The target was a segment of a bacterial transcriptional regulator of the LysR family. Its binding site combined a largely nonpolar patch on a pair of strands with neighbouring loops and helices that carried charged side chains.

Target sequence: MTLQQLRYFLAVARALHFTKAAEAVKVAQSSLSNQIRALEAELGAELFVRARGSVLITPAGEALLPIATRMLADADVARREVADVVGVHGGLVRLGAPPSA

Starting design, an 88-residue minibinder: MSEEVREAARLMPDPEAFLRLGRIMEGEDPEFRPMFMAFVREVLMQKTEEGRRRSLRQFLTVARNELELGEGMKRAAEVVEALERLLA

Folding the sequences together gives this model.
């Protein structure tokens, strides 16, 4: 399971259409659809019900929504925290003494 | 019309609008039937009015996409109207 797959999942959940979601994340529709199917296979559940290009989210997908959102937000926090420490300490980090927050 | 659709209609502020939605969807391409029934079951699983409104908005987004893209839902405009009435 990758952060990219979770980004694609959220885009599909928002647009509820594969072509529109693919446009929003600027990838080919087939690539987006394949990544969603790979995520579903790994999790062992369908996250969407499909009718042609249209989709509706499943209960499993609903359960994943807030978790995926939080994981992506935490990934952004992690990137920012490392960048802040590197900017303050010139690349030196010690355990238990990060800058604030 | 399935018993699940009638049960979901009883949870709506306008049961007749929901039953009309059900009749329209029965006339649509059978490919949409599993999706519509998944939506109906999601409505039945919601414990709050807010949750049911969220389910309605998601299906409204589907219907609006079908109206805009013209890909298979023949009566998408009527589906949009019924859902907008339910959300009014």
């Amino acid at each position: 399971m990758t952060l990219q797959q979770l980004r694609y999942f959220l885009a599909v959940a928002r647009a509820l259409h594969f072509t529109k979601a693919a446009e929003a994340v600027k990838v080919a529709q087939s690539s987006l659809s394949n990544q969603i199917r790979a995520l579903e296979a790994e999790l062992g559940a369908e996250l969407f019900v499909r009718a042609r290009g249209s989709v509706l989210i499943t209960p499993a997908g609903e359960a994943l929504l807030p978790i995926a959102t939080r994981m992506l937000a935490d990934a952004d926090v992690a990137r920012r925290e490392v960048a802040d420490v590197v900017g303050v300490h010139g690349g030196l980090v010690r355990l238990g003494a990060p800058p604030s927050a | 019309m399935s018993e699940e659709v009638r049960e979901a209609a009883r949870l709506m502020p306008d049961p007749e609008a929901f039953l009309r939605l059900g009749r329209i969807m029965e006339g649509e391409d059978p490919e949409f039937r599993p999706m519509f029934m998944a939506f109906v079951r999601e409505v039945l699983m919601q414990k709050t009015e807010e949750g049911r409104r969220r389910s309605l908005r998601q299906f409204l987004t589907v219907a609006r996409n079908e109206l805009e893209l013209g890909e298979g839902m023949k009566r998408a405009a009527e589906v949009v109207e019924a859902l907008e009435r339910l959300l009014a």

The binder faced the target mainly with its third and fourth helices. Helix 3 lay against the strand residues Val49, Ala51 and Leu56 and the loop residue Arg52, while helix 4 ran from Glu62 past Leu16 to His17 and Lys20. All structures and binding outcomes here were computed, not measured. Each variant was made from the working design, the best so far, and compared with it.

## Variant 1: M35F and S55R

The binder's Met35, in helix 3, lay against the target's Val49 to Ala51 and Ser54 to Leu56. Its Ser55, in helix 4, had no consistent partner. Following M35F and S55R, the complex was predicted to be more stable, and this became the working design.

Phe35 covered the same patch, while Arg55 and the binder's Arg54 both formed salt bridges with the target's Glu62. A rigid ring on the strands and positive charge beside an acid could each have helped.

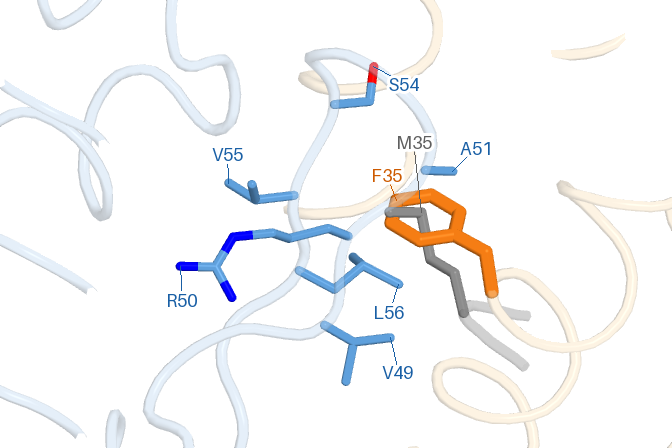
M35F beside target Val49 to Ala51 and Ser54 to Leu56, with the old side chain gray, the new one orange and the target's residues blue. The close-ups each come from a single predicted structure, whose polar contacts are dashed; the description keeps to bonds found in a majority of the models.

## Variant 2: E31L and E66M

The binder's Glu31, in helix 3, formed a salt bridge with the target's Arg52, and Glu66, in helix 4, hydrogen-bonded to the target's Ser54. The variant carrying E31L and E66M was predicted to be a far weaker binder than the working design.

It could not be placed reliably on the target. Neither nonpolar replacement could keep the original polar interaction, though their separate costs were unknown.

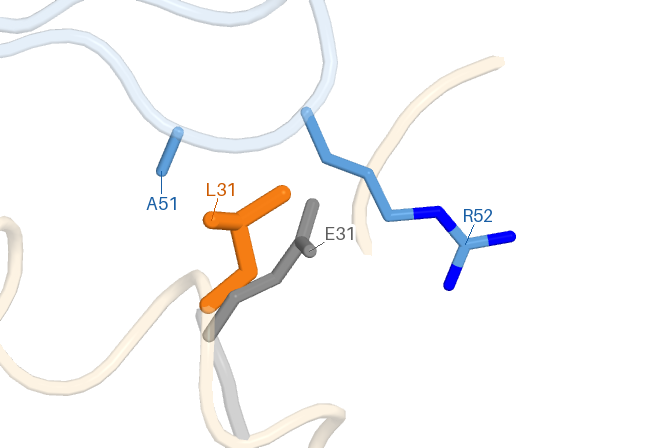
E31L near target Ala51 and Arg52.

## Variant 3: E42V

The binder's Glu42, in helix 3, touched the target's Pro59. E42V probably made no difference to predicted binding and was not kept.

Val42 still touched Pro59, and the binder's Met45 joined it there. Apparently the charge was dispensable, but a small nonpolar group added little.

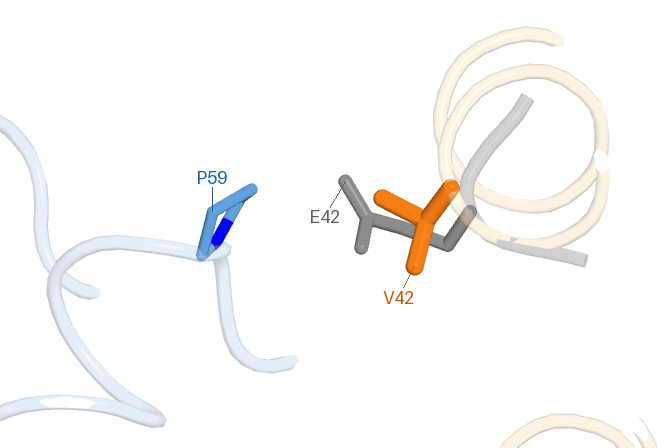
E42V beside target Pro59.

## Variant 4: E49D

The binder's Glu49, in helix 4, had no lasting contact with the target. With E49D, the modelled interaction was undisturbed, and the working design stayed as it was.

Asp49 likewise found no partner, so the mutation merely shortened an acid outside the interface.

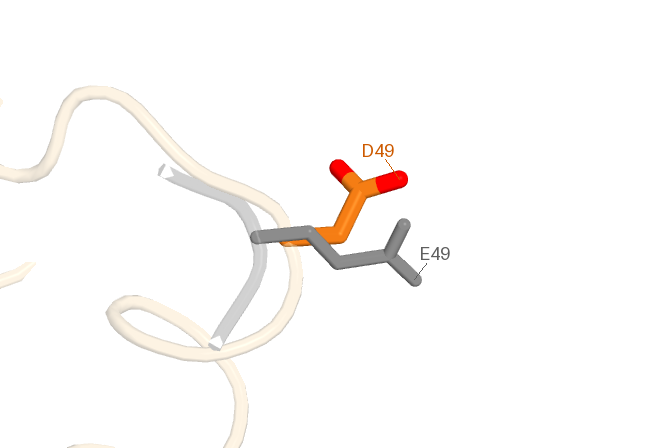
E49D, with no target residue close enough to be drawn.

## Variant 5: R55Y

The binder's Arg55 lay against the target's Glu62 in a salt bridge. The R55Y variant was built from the working design and was predicted to be the weaker binder.

Tyr55 only grazed the target's Ile57 and Glu62. A neutral ring presumably could not replace a long, positive side chain beside this acid.

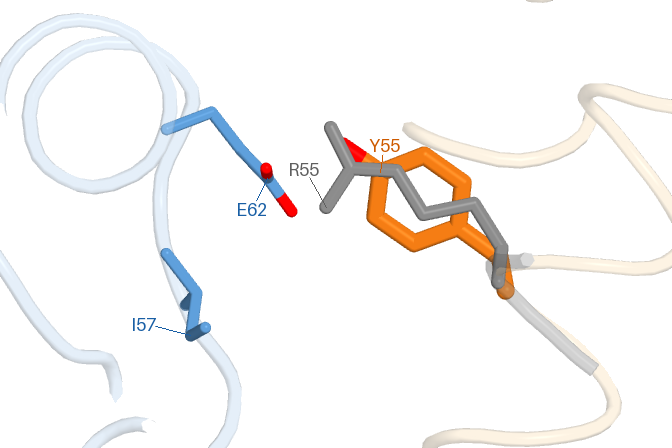
R55Y near target Ile57 and Glu62.

## Variant 6: L69E

The binder's Leu69, in helix 4, rested against the target's His17. Following L69E, the computed complex was less stable.

Glu69 still reached His17, so lost contact did not explain the result. The face of the histidine ring may have suited a nonpolar neighbour better than a carboxylate, which is costly to shield from water.

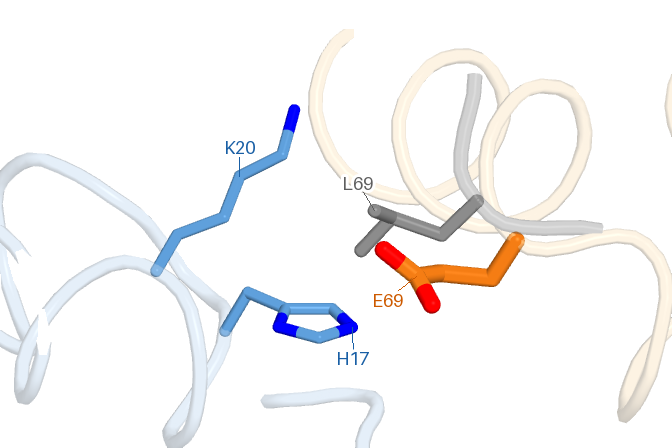
L69E near target His17 and Lys20.

## Variant 7: N65W

The binder's Asn65, in helix 4, touched the target's His17 and hydrogen-bonded to Lys20 and the backbone of Ala15. The N65W variant was predicted to bind far more weakly than the working design.

Trp65 kept the Ala15 bond and lay against His17 and Lys20, but no longer hydrogen-bonded to the lysine. A small amide can both donate and accept hydrogen bonds, whereas the bulky indole is essentially a donor and probably fitted this polar spot poorly.

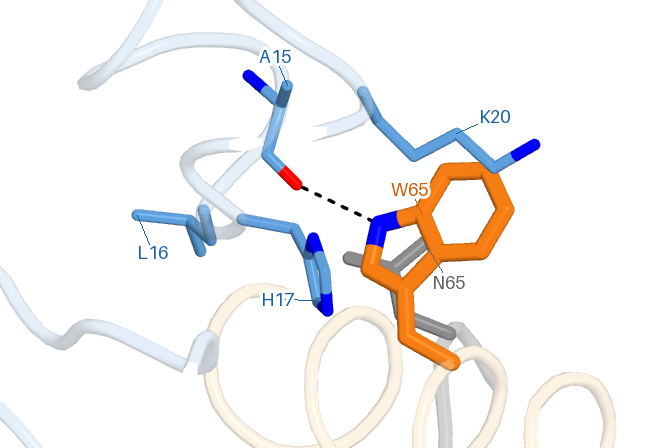
N65W beside target Ala15, Leu16, His17 and Lys20.

## Variant 8: E31Y and V62F

The binder's Glu31 paired with the target's Arg52, and Val62, in helix 4, sat against the target's Leu16. Together, E31Y and V62F probably impaired predicted binding severely.

No dependable binding arrangement emerged. Tyrosine removed the charge opposite Arg52, and phenylalanine may have crowded the space that valine filled. Either could have been responsible.

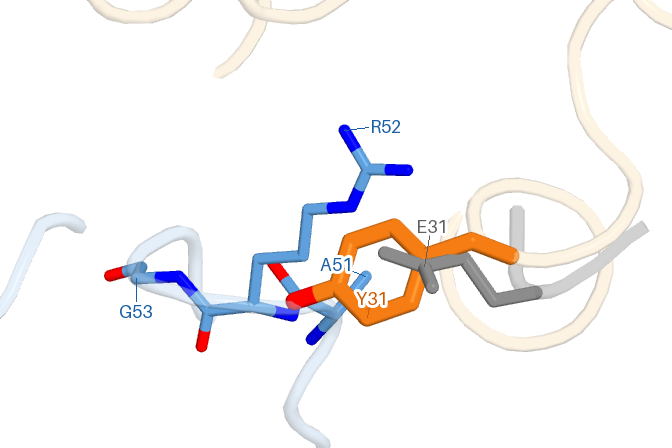
E31Y near target Ala51, Arg52 and Gly53, with the variant overlaid on the earlier design's pose.

## Variant 9: F35H

The binder's Phe35 spanned both strands of the target's patch. Due to F35H, the modelled interaction was badly undermined.

His35 gained a hydrogen bond to the backbone of the target's Leu56 but lost touch with Val49 and Arg50. The new bond apparently could not repay the loss of nonpolar coverage.

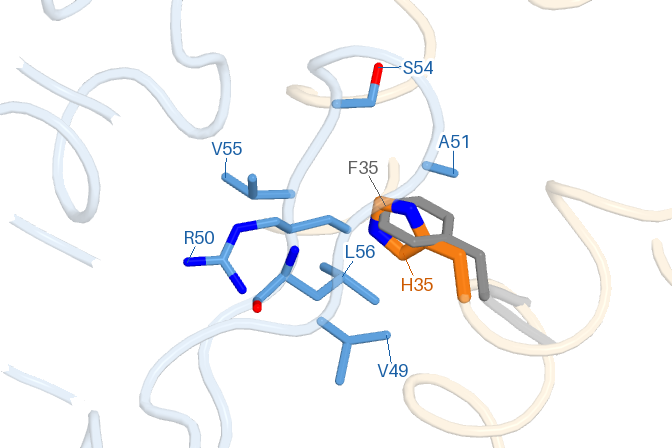
F35H against target Val49 to Ala51 and Ser54 to Leu56.

## Variant 10: F39V and Q58V

The binder's Phe39, in helix 3, brushed the target's Leu56. Its Gln58, in helix 4, touched the target's Leu16 and hydrogen-bonded to Glu62. Against the working design, the variant with F39V and Q58V was predicted to be much the weaker binder.

Val39 contacted Leu56, but Val58 only skimmed Leu16 and Leu56 and lost the hydrogen bond. Elsewhere, the binder's Ala38, Glu42 and Arg54 lost their respective contacts with Val49, Pro59 and Glu62. This suggested a wider shift that could not be assigned to either mutation alone.

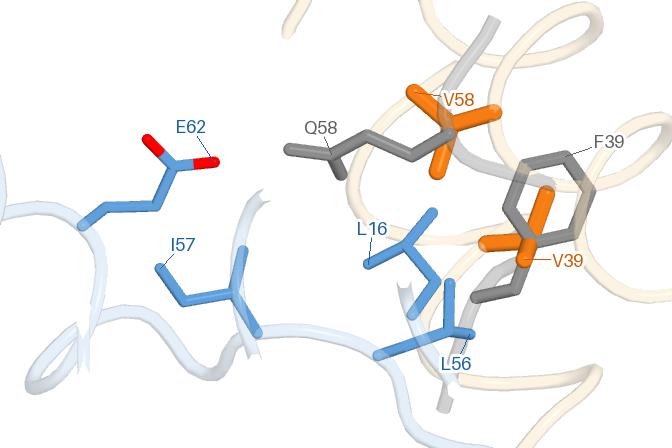
Q58V and F39V near target Leu16, Leu56, Ile57 and Glu62.

## Variant 11: V62Q

The binder's Val62 made a nonpolar contact with the target's Leu16. Following V62Q, the complex was predicted to be far less stable.

The model gave no trustworthy placement for this variant. Glutamine is longer and more polar than valine, so the position probably needed a compact hydrophobic group. Crowding would also fit the earlier variant containing V62F.

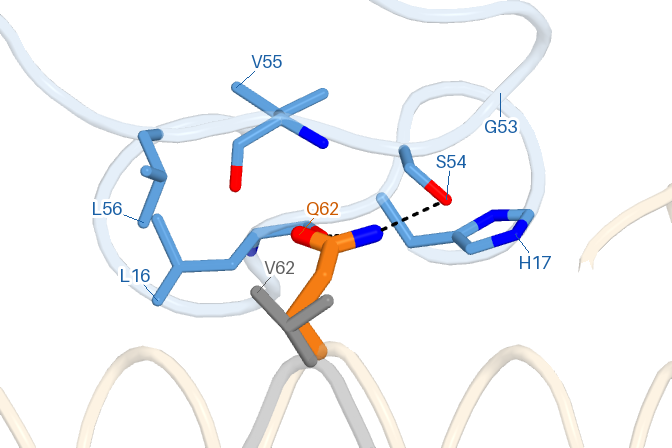
V62Q near target Leu16, His17 and Gly53 to Leu56.

## Variant 12: E42F

The binder's Glu42 touched only the target's Pro59. The E42F variant was predicted to be a stronger binder than the working design, which it replaced.

Phe42 reached the target's Val49 and Thr58 as well as Pro59. The binder's Met45 also met Pro59, and Arg55 gained a hydrogen bond to the backbone of the target's Ile57. E42V had removed the acid and brought in Met45 without benefit, so the ring's greater reach was the likely advantage.

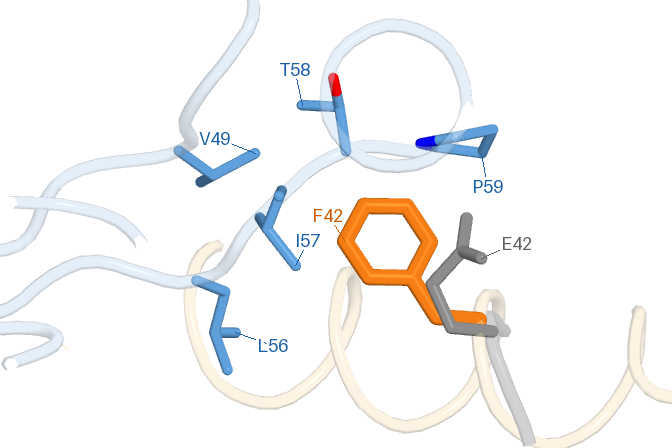
E42F beside target Val49 and Leu56 to Pro59.

## Variant 13: Q58H and L69S

The binder's Gln58 contacted the target's Leu16 and Glu62, while Leu69 now lay against both His17 and Lys20. Q58H with L69S probably impaired predicted binding.

His58 stayed against Leu16 but lost the hydrogen bond to Glu62, and the short Ser69 made no regular contact. Both losses were plausible causes, and the second agreed with the preference for leucine seen with L69E.

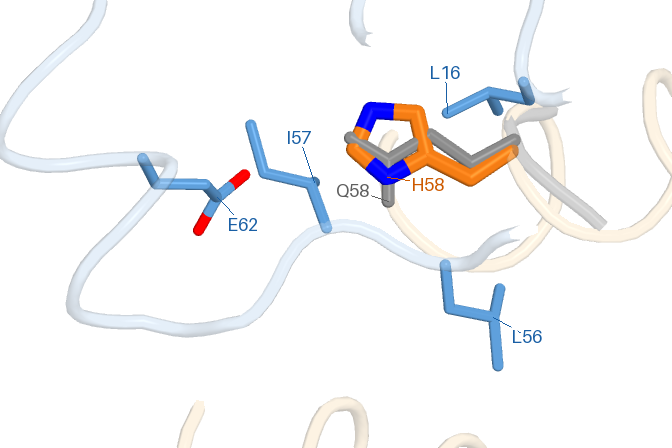
Q58H near target Leu16, Leu56, Ile57 and Glu62.

## Variant 14: R54K

The binder's Arg54, in helix 4, formed a salt bridge with the target's Glu62. With R54K, the predicted interaction was essentially undisturbed, and the mutation was not carried forward.

Lys54 kept that salt bridge, although the binder's Arg55 lost its own. Either basic residue seemed to serve at position 54, and Glu62 apparently did not need both bridges at once.

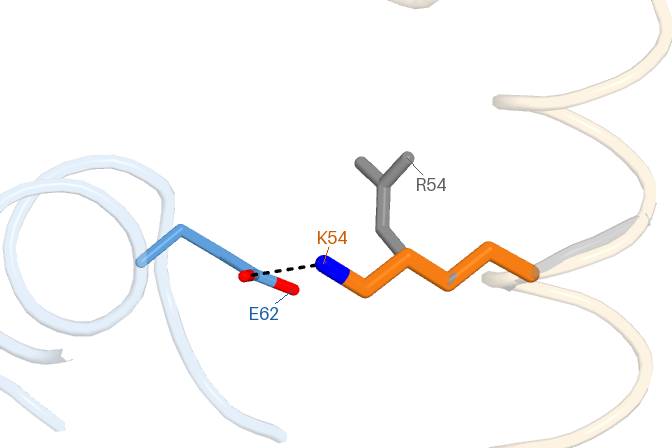
R54K beside target Glu62.

## Variant 15: R55T

The binder's Arg55 paired with the target's Glu62 and hydrogen-bonded to the backbone of Ile57. Built from the working design, the R55T variant was predicted to be the weaker binder.

Thr55 held no contact, and a new one between the binder's Gln58 and Ile57 did not compensate. Together with R55Y, this suggested that arginine's combination of reach, charge and hydrogen bonding mattered.

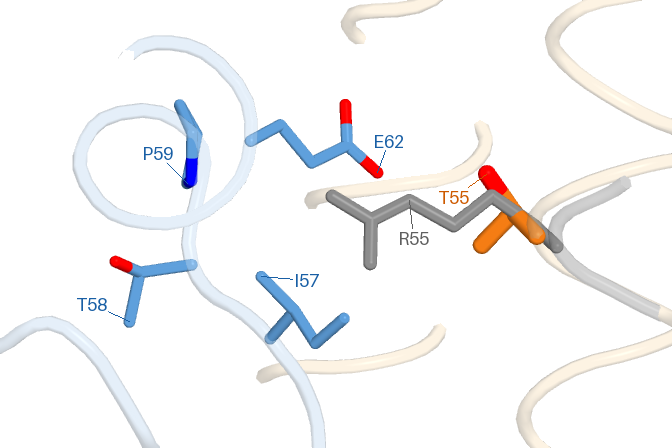
R55T near target Ile57, Thr58, Pro59 and Glu62.

## Variant 16: F39K

The binder's Phe39 made only glancing contact with the target's Leu56. Following F39K, the computed complex was far less stable.

The variant had no convincing placement on the target, which the loss of so light a contact did not explain. Phe39 may have supported the binder's own helix packing, or lysine may have put a charge in nonpolar surroundings.

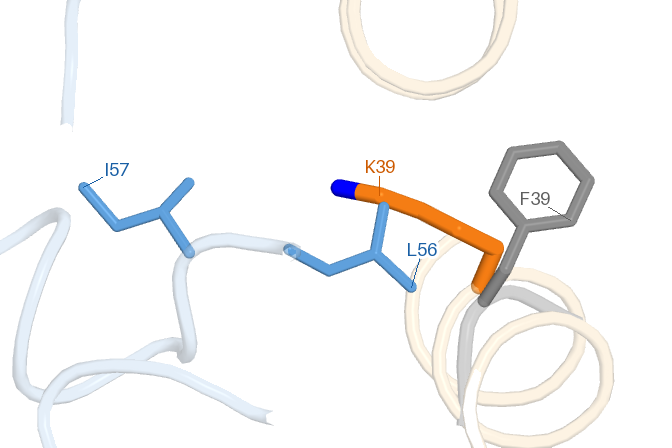
F39K near target Leu56 and Ile57, with the variant overlaid on the earlier design's pose.

## Variant 17: F59L and E66A

In helix 4, the binder's Phe59 rested on the target's Leu56, and Glu66 hydrogen-bonded to Ser54. The variant with F59L and E66A was about equal to the working design in predicted binding and was set aside.

Leu59 scarcely reached Leu56, Ala66 had no partner, and the binder's Leu69 left Lys20. However, the binder's Phe39 settled against Leu56 and its Val62 against Ser54, perhaps compensating. The Glu66 hydrogen bond was thus dispensable here, hinting that E31L or the added methionine had been the problem in variant 2.

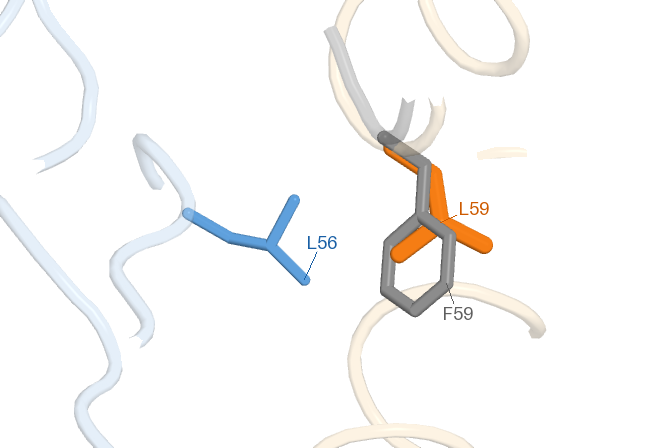
F59L beside target Leu56.

## Variant 18: F35Y

The binder's Phe35 covered the target's Val49 to Ala51 and Ser54 to Leu56. F35Y probably impaired predicted binding.

Tyr35 touched the same residues, so the contacts offered no explanation. The added hydroxyl may have been awkward to bury, consistent with the larger penalty for the polar histidine.

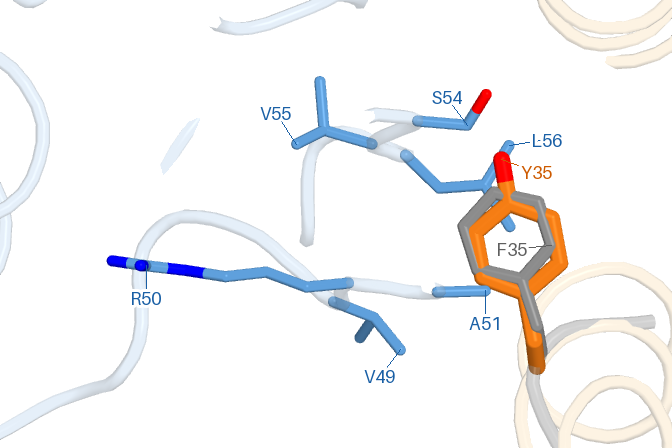
F35Y against target Val49 to Ala51 and Ser54 to Leu56.

## The final design and the target's preferences

The best design overall was variant 12, carrying M35F, S55R and E42F. Its interface was modelled with confidence, and it was predicted to bind far better than the starting design.

Final sequence: MSEEVREAARLMPDPEAFLRLGRIMEGEDPEFRPFFMAFVRFVLMQKTEEGRRRRLRQFLTVARNELELGEGMKRAAEVVEALERLLA

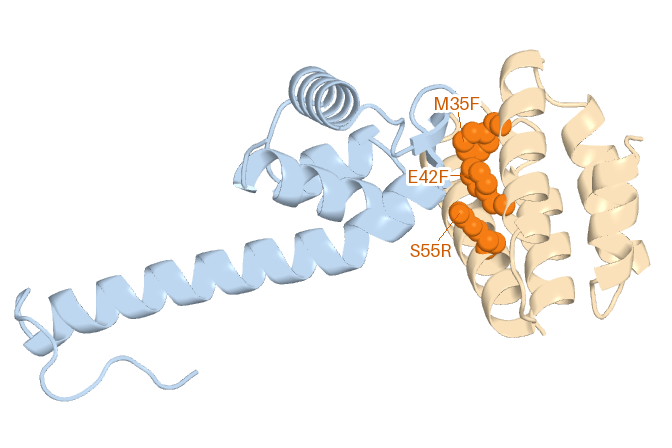
The whole final complex, with the target pale blue, the binder pale orange and the side chains that differ from the start shown as orange spheres.

The predictions favored a nonpolar centre: phenylalanine at binder position 35 over the target's strands, another at 42 reaching from Val49 to Pro59, and a compact valine at 62 against Leu16. They also favored keeping the binder's Phe39 near Leu56 and its Leu69 against His17.

Around that centre, they favored matched polar partners: arginine at binder position 55 and either arginine or lysine at 54 facing the target's Glu62, and asparagine at 65 for Ala15 and Lys20. Keeping the binder's Glu31 opposite Arg52 and Gln58 opposite Glu62 also looked prudent, although each was changed only alongside another mutation. Binder position 49 tolerated a shorter acid, and 59 and 66 together tolerated smaller residues.

The changes to avoid, according to the predictions, were polar rings at binder position 35, charge at 39 or 69, a longer polar side chain at 62, a bulky ring at 65 and neutral replacements for Arg55.